Interviewer: How does a small protein grip a surface rich in methionines, whose oily, flexible side chains offer little to hydrogen-bond with? That is the problem posed by this site on an SCP2 sterol-binding domain-containing protein from a Saprospiraceae bacterium.

The target is: MTVKEFLNNLPNRVEPEALAGKESLFHFEISGEDGGDYTVKIADNQIEVMDGLVGDAKCTVKAKSKNFLKVINGETKAMMAVMMGKVKISNLSEMMEFAKYLGF

The starting design, a 77-residue minibinder, is: DRAREELAYFLIYNLSKGAGKDPAKYEYYRRLLRRLFSTEEIREQFREIIRYLREEGEKEAADRVARAFEAFLRALR

Predicted complex (target, then binder):
Amino acid sequence: MTVKEFLNNLPNRVEPEALAGKESLFHFEISGEDGGDYTVKIADNQIEVMDGLVGDAKCTVKAKSKNFLKVINGETKAMMAVMMGKVKISNLSEMMEFAKYLGF
Amino acid sequence: DRAREELAYFLIYNLSKGAGKDPAKYEYYRRLLRRLFSTEEIREQFREIIRYLREEGEKEAADRVARAFEAFLRALR
Repeated sequence: MTVKEFLNNLPNRVEPEALAGKESLFHFEISGEDGGDYTVKIADNQIEVMDGLVGDAKCTVKAKSKNFLKVINGETKAMMAVMMGKVKISNLSEMMEFAKYLGF
Repeated sequence: DRAREELAYFLIYNLSKGAGKDPAKYEYYRRLLRRLFSTEEIREQFREIIRYLREEGEKEAADRVARAFEAFLRALR
């Protein structure tokens, strides 16, 4: 599973009513093999995923693709990856609020 | 459970970032950690994090957490 495949599947993982009243925008800057820049917008009871860094993010996630995938597939605990500097998160409070919807 | 473990890691991470640099941040997370976890749980989580970071070769990160742990233990007195 690639980073792009994972992010593009996020809208399919969440019931619209769980997103009611929630708004945020995340940038994912994933380097390395099969990486890329992505925007995940949460608004209007849905998650929208866009290629590139669109809009003004409340939280930016930076990681090499291999490290990001280890977290998403459960090989590394998210906060442990942050402690090791393998995943950088600019706004941990925003991430903690939305982690459930972003697969963390 | 997993959620409790991740919360402990989050609190210890922020405590360690505040240690020696941001006393207000250190104290805030110290109080939360003490309120939500037993002393024995806290010791176990610190040791697990330090062990893991050392095994991964993250010496500077492990030392930072270890120094925060020493400070935490001193404050218990």

Designer: All structures and binding effects here are computed, and none has been tested experimentally. Each mutant is compared with the parent sequence, meaning the best design so far.

Interviewer: The first mutant makes the substitutions E6F and Y9E in the binder's first helix. The starting design has no reliable docked position, so the old residues have no known partners. Does predicted binding drop?

Designer: No, it climbs sharply, and this becomes the parent sequence. F6 rests on the target's M79 and M96, while E9 lies against M79 and M80 and forms a salt bridge with K77. An aromatic ring suits methionine, and a charge pair may fix the orientation, though the two contributions can't be separated.

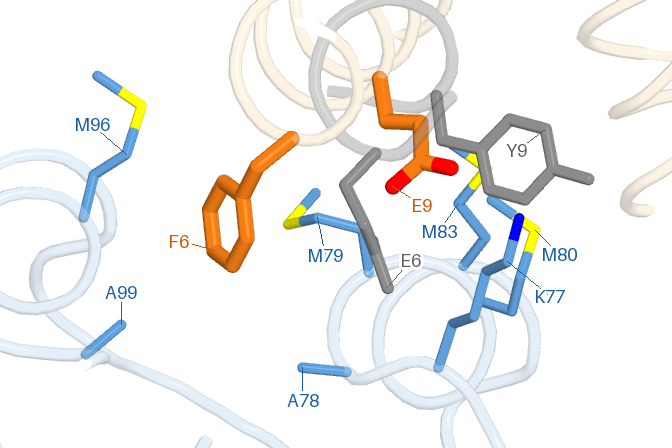
E6F and Y9E near the target's K77, M79, M80 and M96, with old side chains gray, new ones orange and target residues blue. Dashes in these pictures mark polar contacts in a single prediction; a bond that most other predictions lack is treated as absent in the text.

Interviewer: Next come F6V, F10Y, Y13M and I49L. Besides F6, these alter F10, touching the target's L92 and M96; Y13, touching M79, V82, M83 and L92; and I49 in helix 3, touching M80 and M83. Does the binder become less sticky?

Designer: Yes, much less in the prediction, with no dependable placement left. Valine may be too short to replace the ring, but four interface positions change together.

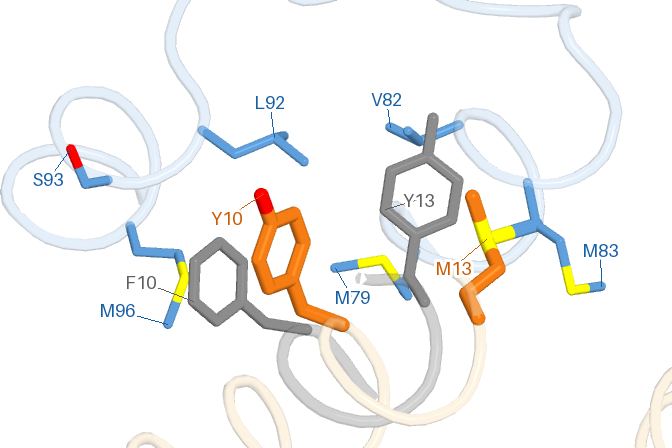
Y13M and F10Y beside the target's M79, M83, L92 and M96.

Interviewer: What do F6I, A8L, T39V and R43A do? Only F6, on the target's M79 and M96, has steady contacts.

Designer: They greatly weaken predicted binding, and the docking turns uncertain. I suspect the lost ring, although the other substitutions could disturb the binder's fold.

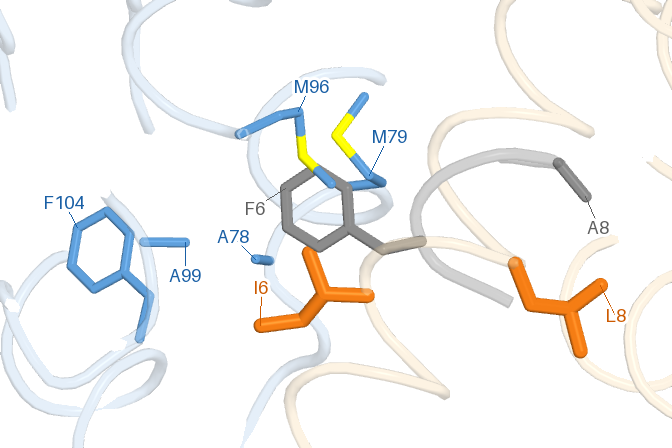
F6I and A8L with the target's A78, M79, M96 and A99.

Interviewer: Take Y52F, L53F, E56W and R64M. The first three old residues, in helix 3, meet the target's M84, with Y52 also on M80 and L53 on M83. R64, in helix 4, grazes M83. A weaker or stronger partner?

Designer: Far weaker, it appears, as the modeled complex loses definition. Larger rings at 53 and 56 may crowd the surface, however oily it is.

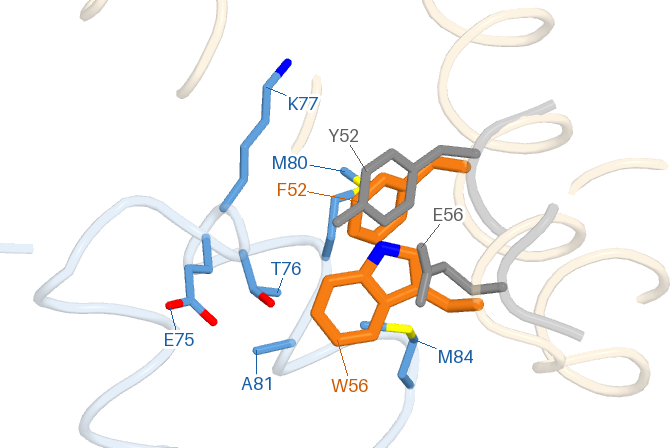
Y52F and E56W overlaid on the parent's pose, near the target's M80 and M84.

Interviewer: The binder's E5 and E9 both pair with the target's K77, and F6 covers M79 and M96. Are E5Y, F6Y and E9F likely to hurt?

Designer: Yes, they likely hurt a great deal, and no trustworthy arrangement emerges. Both salt bridges become impossible, and extra aromatic surface apparently doesn't compensate.

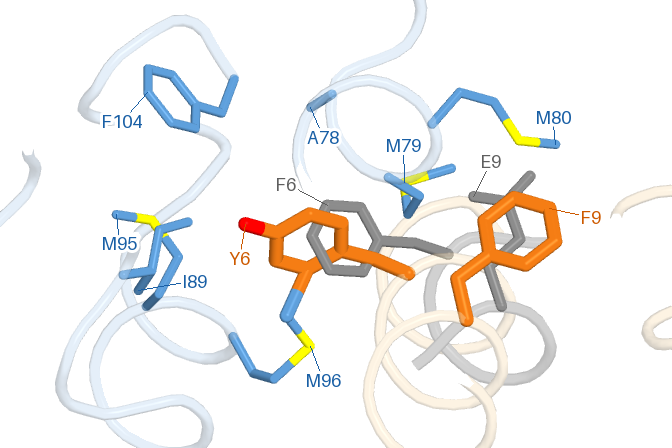
F6Y and E9F near the target's M79, M80 and M96.

Interviewer: Judge E9A, F10L, I49K and E58A. On the target, E9 meets K77, M79 and M80; F10 meets L92 and M96; I49 meets M80 and M83; and E58, in a loop, meets M84. Does binding drop?

Designer: Yes, predicted binding drops steeply, leaving the binder without a clear seat. Burying lysine against methionines would be costly, and alanine can't form a salt bridge, so either could contribute.

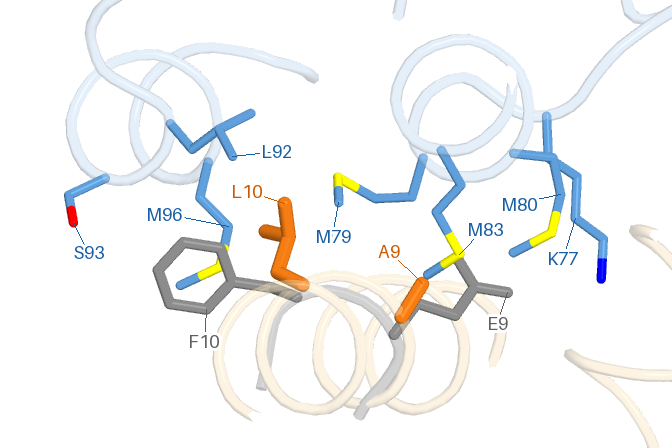
F10L and E9A superimposed on the parent's pose, with the target's K77, M79, L92 and M96.

Interviewer: E5R, F6L, E9I and F10M replace both acids paired with the target's K77 and both rings on M96. Less sticky?

Designer: Yes, far less by the model, which can't place the binder convincingly. Arginine may repel K77, with neither acid left to offset it.

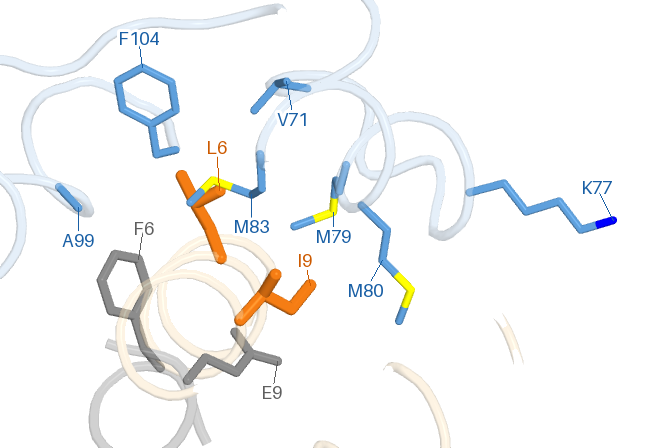
E9I and F6L near the target's K77, M79 and M80.

Interviewer: What about the subtler E9Q and I49V? Both old residues touch the target's M80, with E9 also on K77 and M79, and I49 on M83.

Designer: They markedly weaken predicted binding, and the pose becomes unreliable. Glutamine keeps the shape without the charge, and valine is one carbon short, so this interface seems to have little margin.

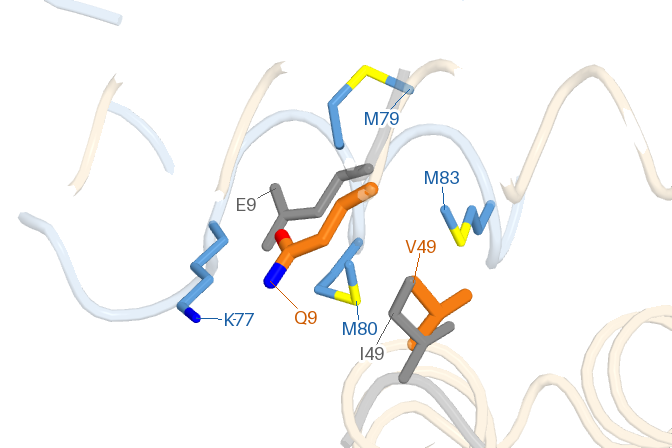
E9Q and I49V laid over the parent's pose, beside the target's K77, M80 and M83.

Interviewer: E9W and Y13M change the acid on the target's K77 and the ring spanning M79, V82, M83 and L92. Weaker or stronger?

Designer: Much weaker, it appears, with no settled complex. Tryptophan adds bulk and removes a charge pair, while methionine may cover the patch less well than a flat ring.

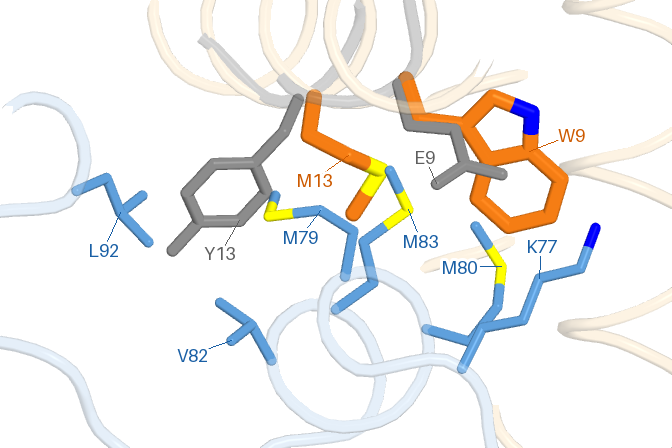
Y13M and E9W overlaid on the parent's pose, near the target's K77, M79 and M83.

Interviewer: Would L7A, E9R and Y13M hurt? The same two positions change, along with L7, which leans on the target's M96.

Designer: Yes, the predicted damage is large, and the docking is again doubtful. Reversing the charge beside K77 is a plausible cause, but it isn't isolated.

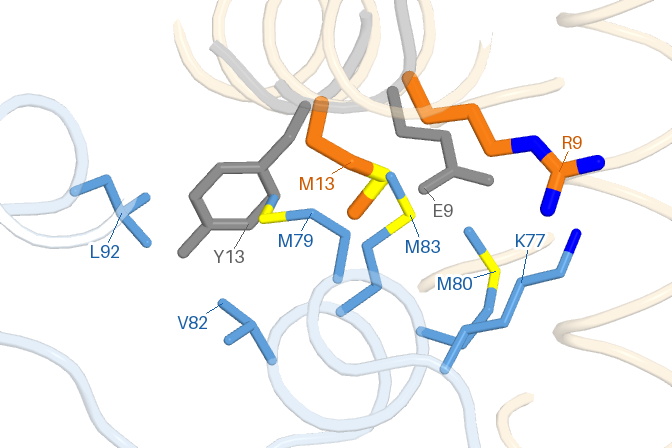
Y13M and E9R superimposed on the parent's pose, with the target's K77, M79 and V82.

Interviewer: Judge L7E, F10A and E27R. L7 and F10 touch the target's M96, F10 also touches L92, and E27 in helix 2 has no steady partner. Does binding drop?

Designer: No, predicted binding climbs, giving a new parent sequence. E7 still lies on M96, A10 meets M79, and R27 stays clear of the target. F6 now reaches M95 too, so shrinking position 10 may let the helix settle more snugly.

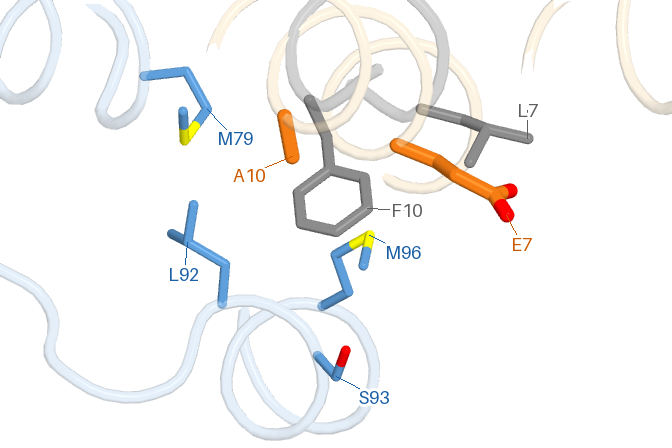
F10A and L7E beside the target's M79, L92 and M96.

Interviewer: Now Y13H and N14L. Y13 spans the target's M79, V82, M83 and L92, and N14 only brushes L92. Less sticky?

Designer: No, stickier in the prediction, and both are carried forward. H13 keeps M79, V82 and M83, while L14 takes over L92. Leucine probably suits that nonpolar neighbor better than an amide does, though histidine may share the credit.

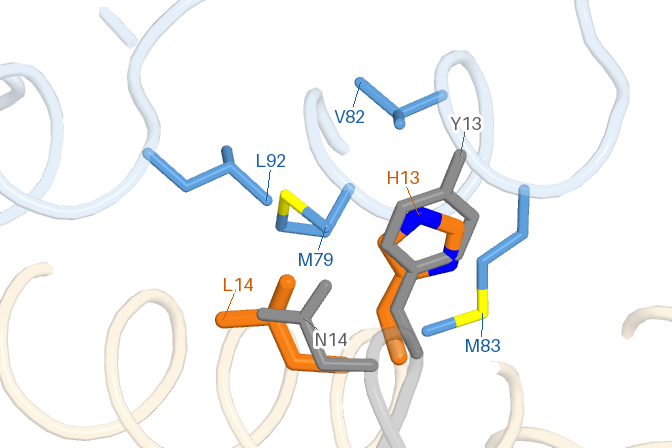
Y13H and N14L with the target's M79, V82, M83 and L92.

Interviewer: What do K21R, Y26F, T39V and R51A do? They sit in a loop and helices 2 and 3, none in steady contact with the target.

Designer: They strengthen predicted binding and join the parent sequence. The new residues don't engage the target either, although the binder's L11 gains contact with M96. The contacts don't really explain this gain, which may reflect a steadier fold.

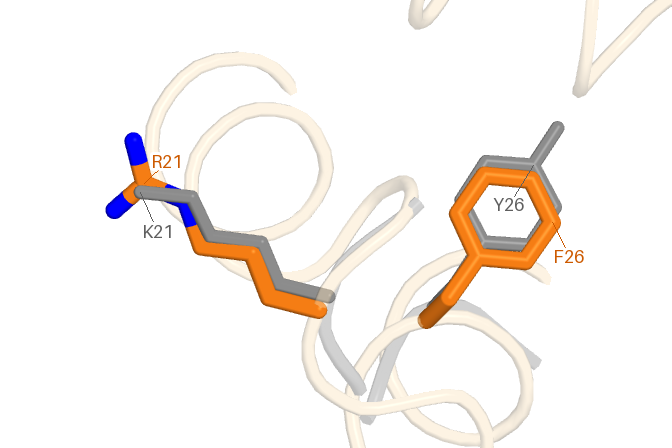
K21R and Y26F, with no target residue close enough to draw.

Interviewer: Consider E9D and E58L. E9 meets the target's K77, M79 and M80, and E58 meets M84. Weaker or stronger?

Designer: Weaker, it appears. D9 keeps the salt bridge and M79 but loses M80, and H13 slips off V82. L58 still touches M84, and the binder's R2 gains hydrogen bonds to the target's backbone at V71, I72 and G103, to no net benefit. Glutamate's length may matter alongside its charge.

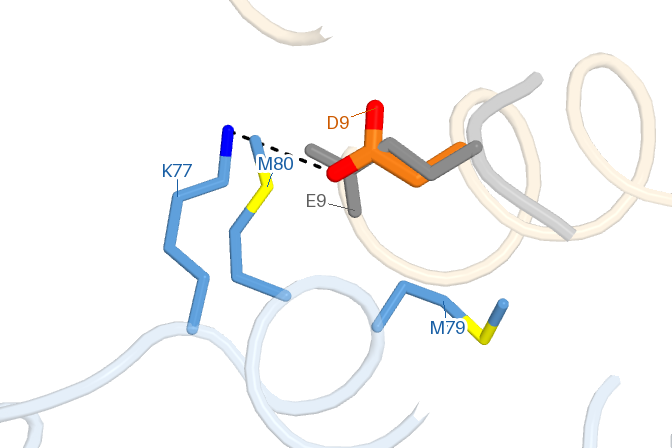
E9D near the target's K77, M79 and M80.

Interviewer: In the parent sequence, E5 pairs with the target's K77, and F6 nestles among A78, M79, M95, M96 and A99. Will E5K and F6Y hurt?

Designer: Yes, they are expected to hurt badly. K5 puts a positive charge beside K77, Y6 retains only M79 and M96, and the binder's A10 and L11 lose M96. Repulsion and a poorly accommodated hydroxyl could both displace the helix.

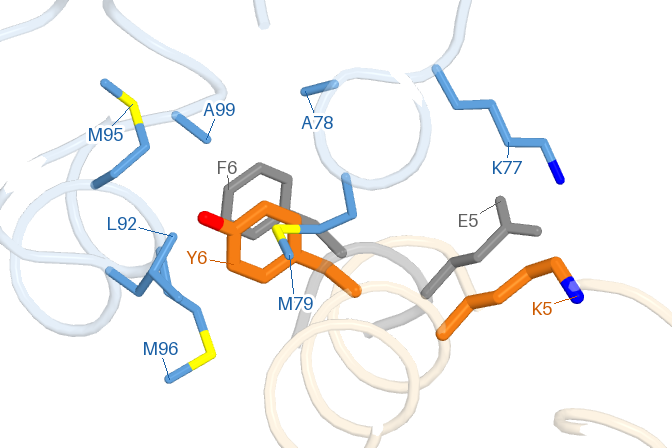
F6Y and E5K with the target's K77, M79, M95 and M96.

Interviewer: Judge F6I and E7Y, with F6 in that same hollow and E7 on the target's M96. Does binding drop?

Designer: Yes, predicted binding falls a long way. I6 merely skims M79 and M96, Y7 finds no lasting partner, and L11 loses M96. A short, branched side chain probably can't fill the space as phenylalanine does.

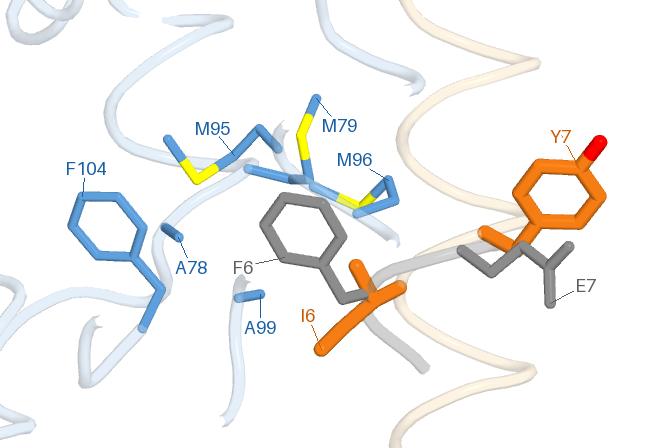
F6I and E7Y near the target's A78, M79, M96 and A99.

Interviewer: Then L14F, I49F and V65L. L14 touches the target's L92, I49 touches M80 and M83, and V65 in helix 4 has no steady contact. Less sticky?

Designer: Yes, far less as modeled, with no credible docking. All three grow, so overcrowding at the interface or within the binder is plausible.

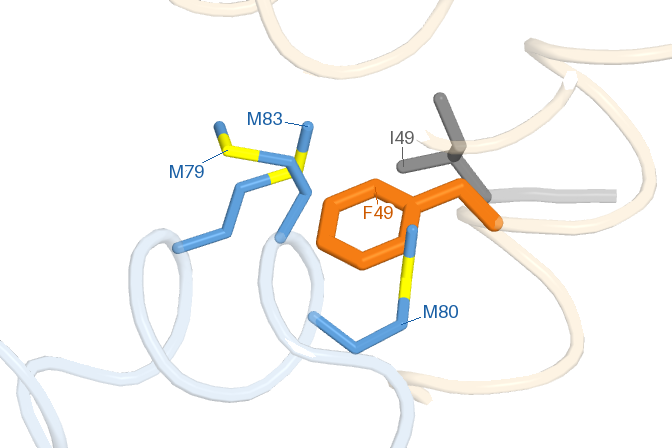
I49F laid over the parent's pose, beside the target's M79, M80 and M83.

Interviewer: What do R2H, E7D, E9Q and I49L do? R2 grazes the target's F104, E7 touches M96, E9 meets K77, M79 and M80, and I49 touches M80 and M83.

Designer: They weaken predicted binding. H2 lies against F104 and hydrogen-bonds to its backbone, D7 and L49 keep the old contacts, and the binder's E48 picks up M80 and a salt bridge to K77. But Q9 keeps only M79, and I suspect that loss outweighs the gains.

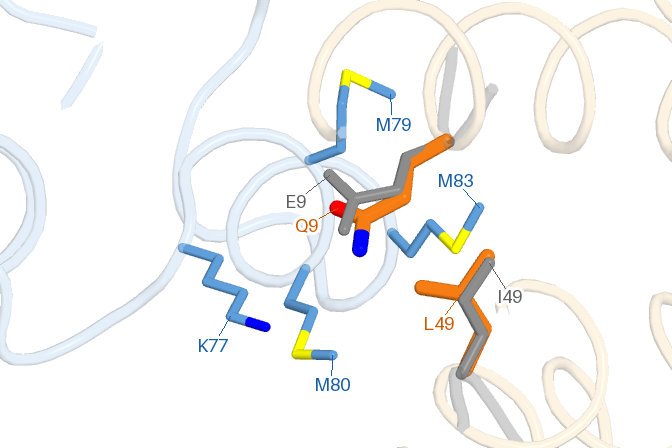
E9Q and I49L with the target's K77, M79, M80 and M83.

Interviewer: Which design comes out best overall?

Designer: The one carrying E6F, L7E, Y9E, F10A, Y13H, N14L, K21R, Y26F, E27R, T39V and R51A. It has a confidently modeled interface and far better predicted binding than the start.

Its sequence is: DRAREFEAEALIHLLSKGAGRDPAKFRYYRRLLRRLFSVEEIREQFREIIAYLREEGEKEAADRVARAFEAFLRALR

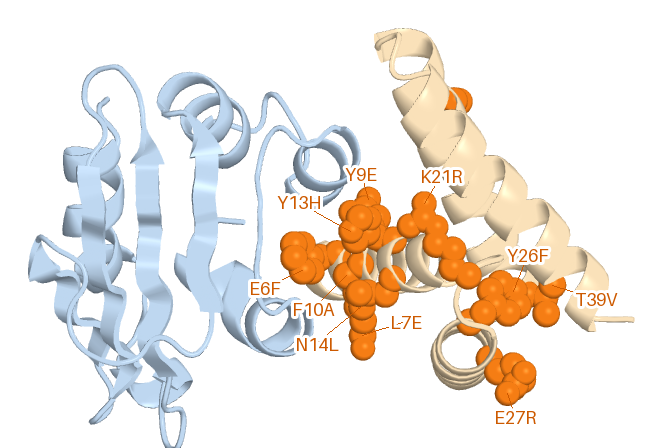
The final complex, with the target pale blue, the binder pale orange and side chains that differ from the start as orange spheres.

Interviewer: So what does this target want from a binder?

Designer: The predictions favor a closely fitted nonpolar face with acids at its edge. In binder helix 1, that means phenylalanine at 6 among the target's A78, M79, M95, M96 and A99, and glutamates at 5 and 9 beside K77, with E9 long enough to reach M80. They also favor a small residue at 10, a compact ring at 13 over M79, V82 and M83, and leucine at 14 against L92, with E7 and L11 flanking M96. From helix 3 and the following loop, I49, Y52, L53, E56 and E58 cover the target's M80, M83 and M84.

They disfavor replacing F6 or E9, putting positive charge near K77, and forcing larger rings into 14, 49, 53 or 56. Since every mutant combines substitutions, these preferences are inferences, best supported at the repeatedly varied positions 6 and 9.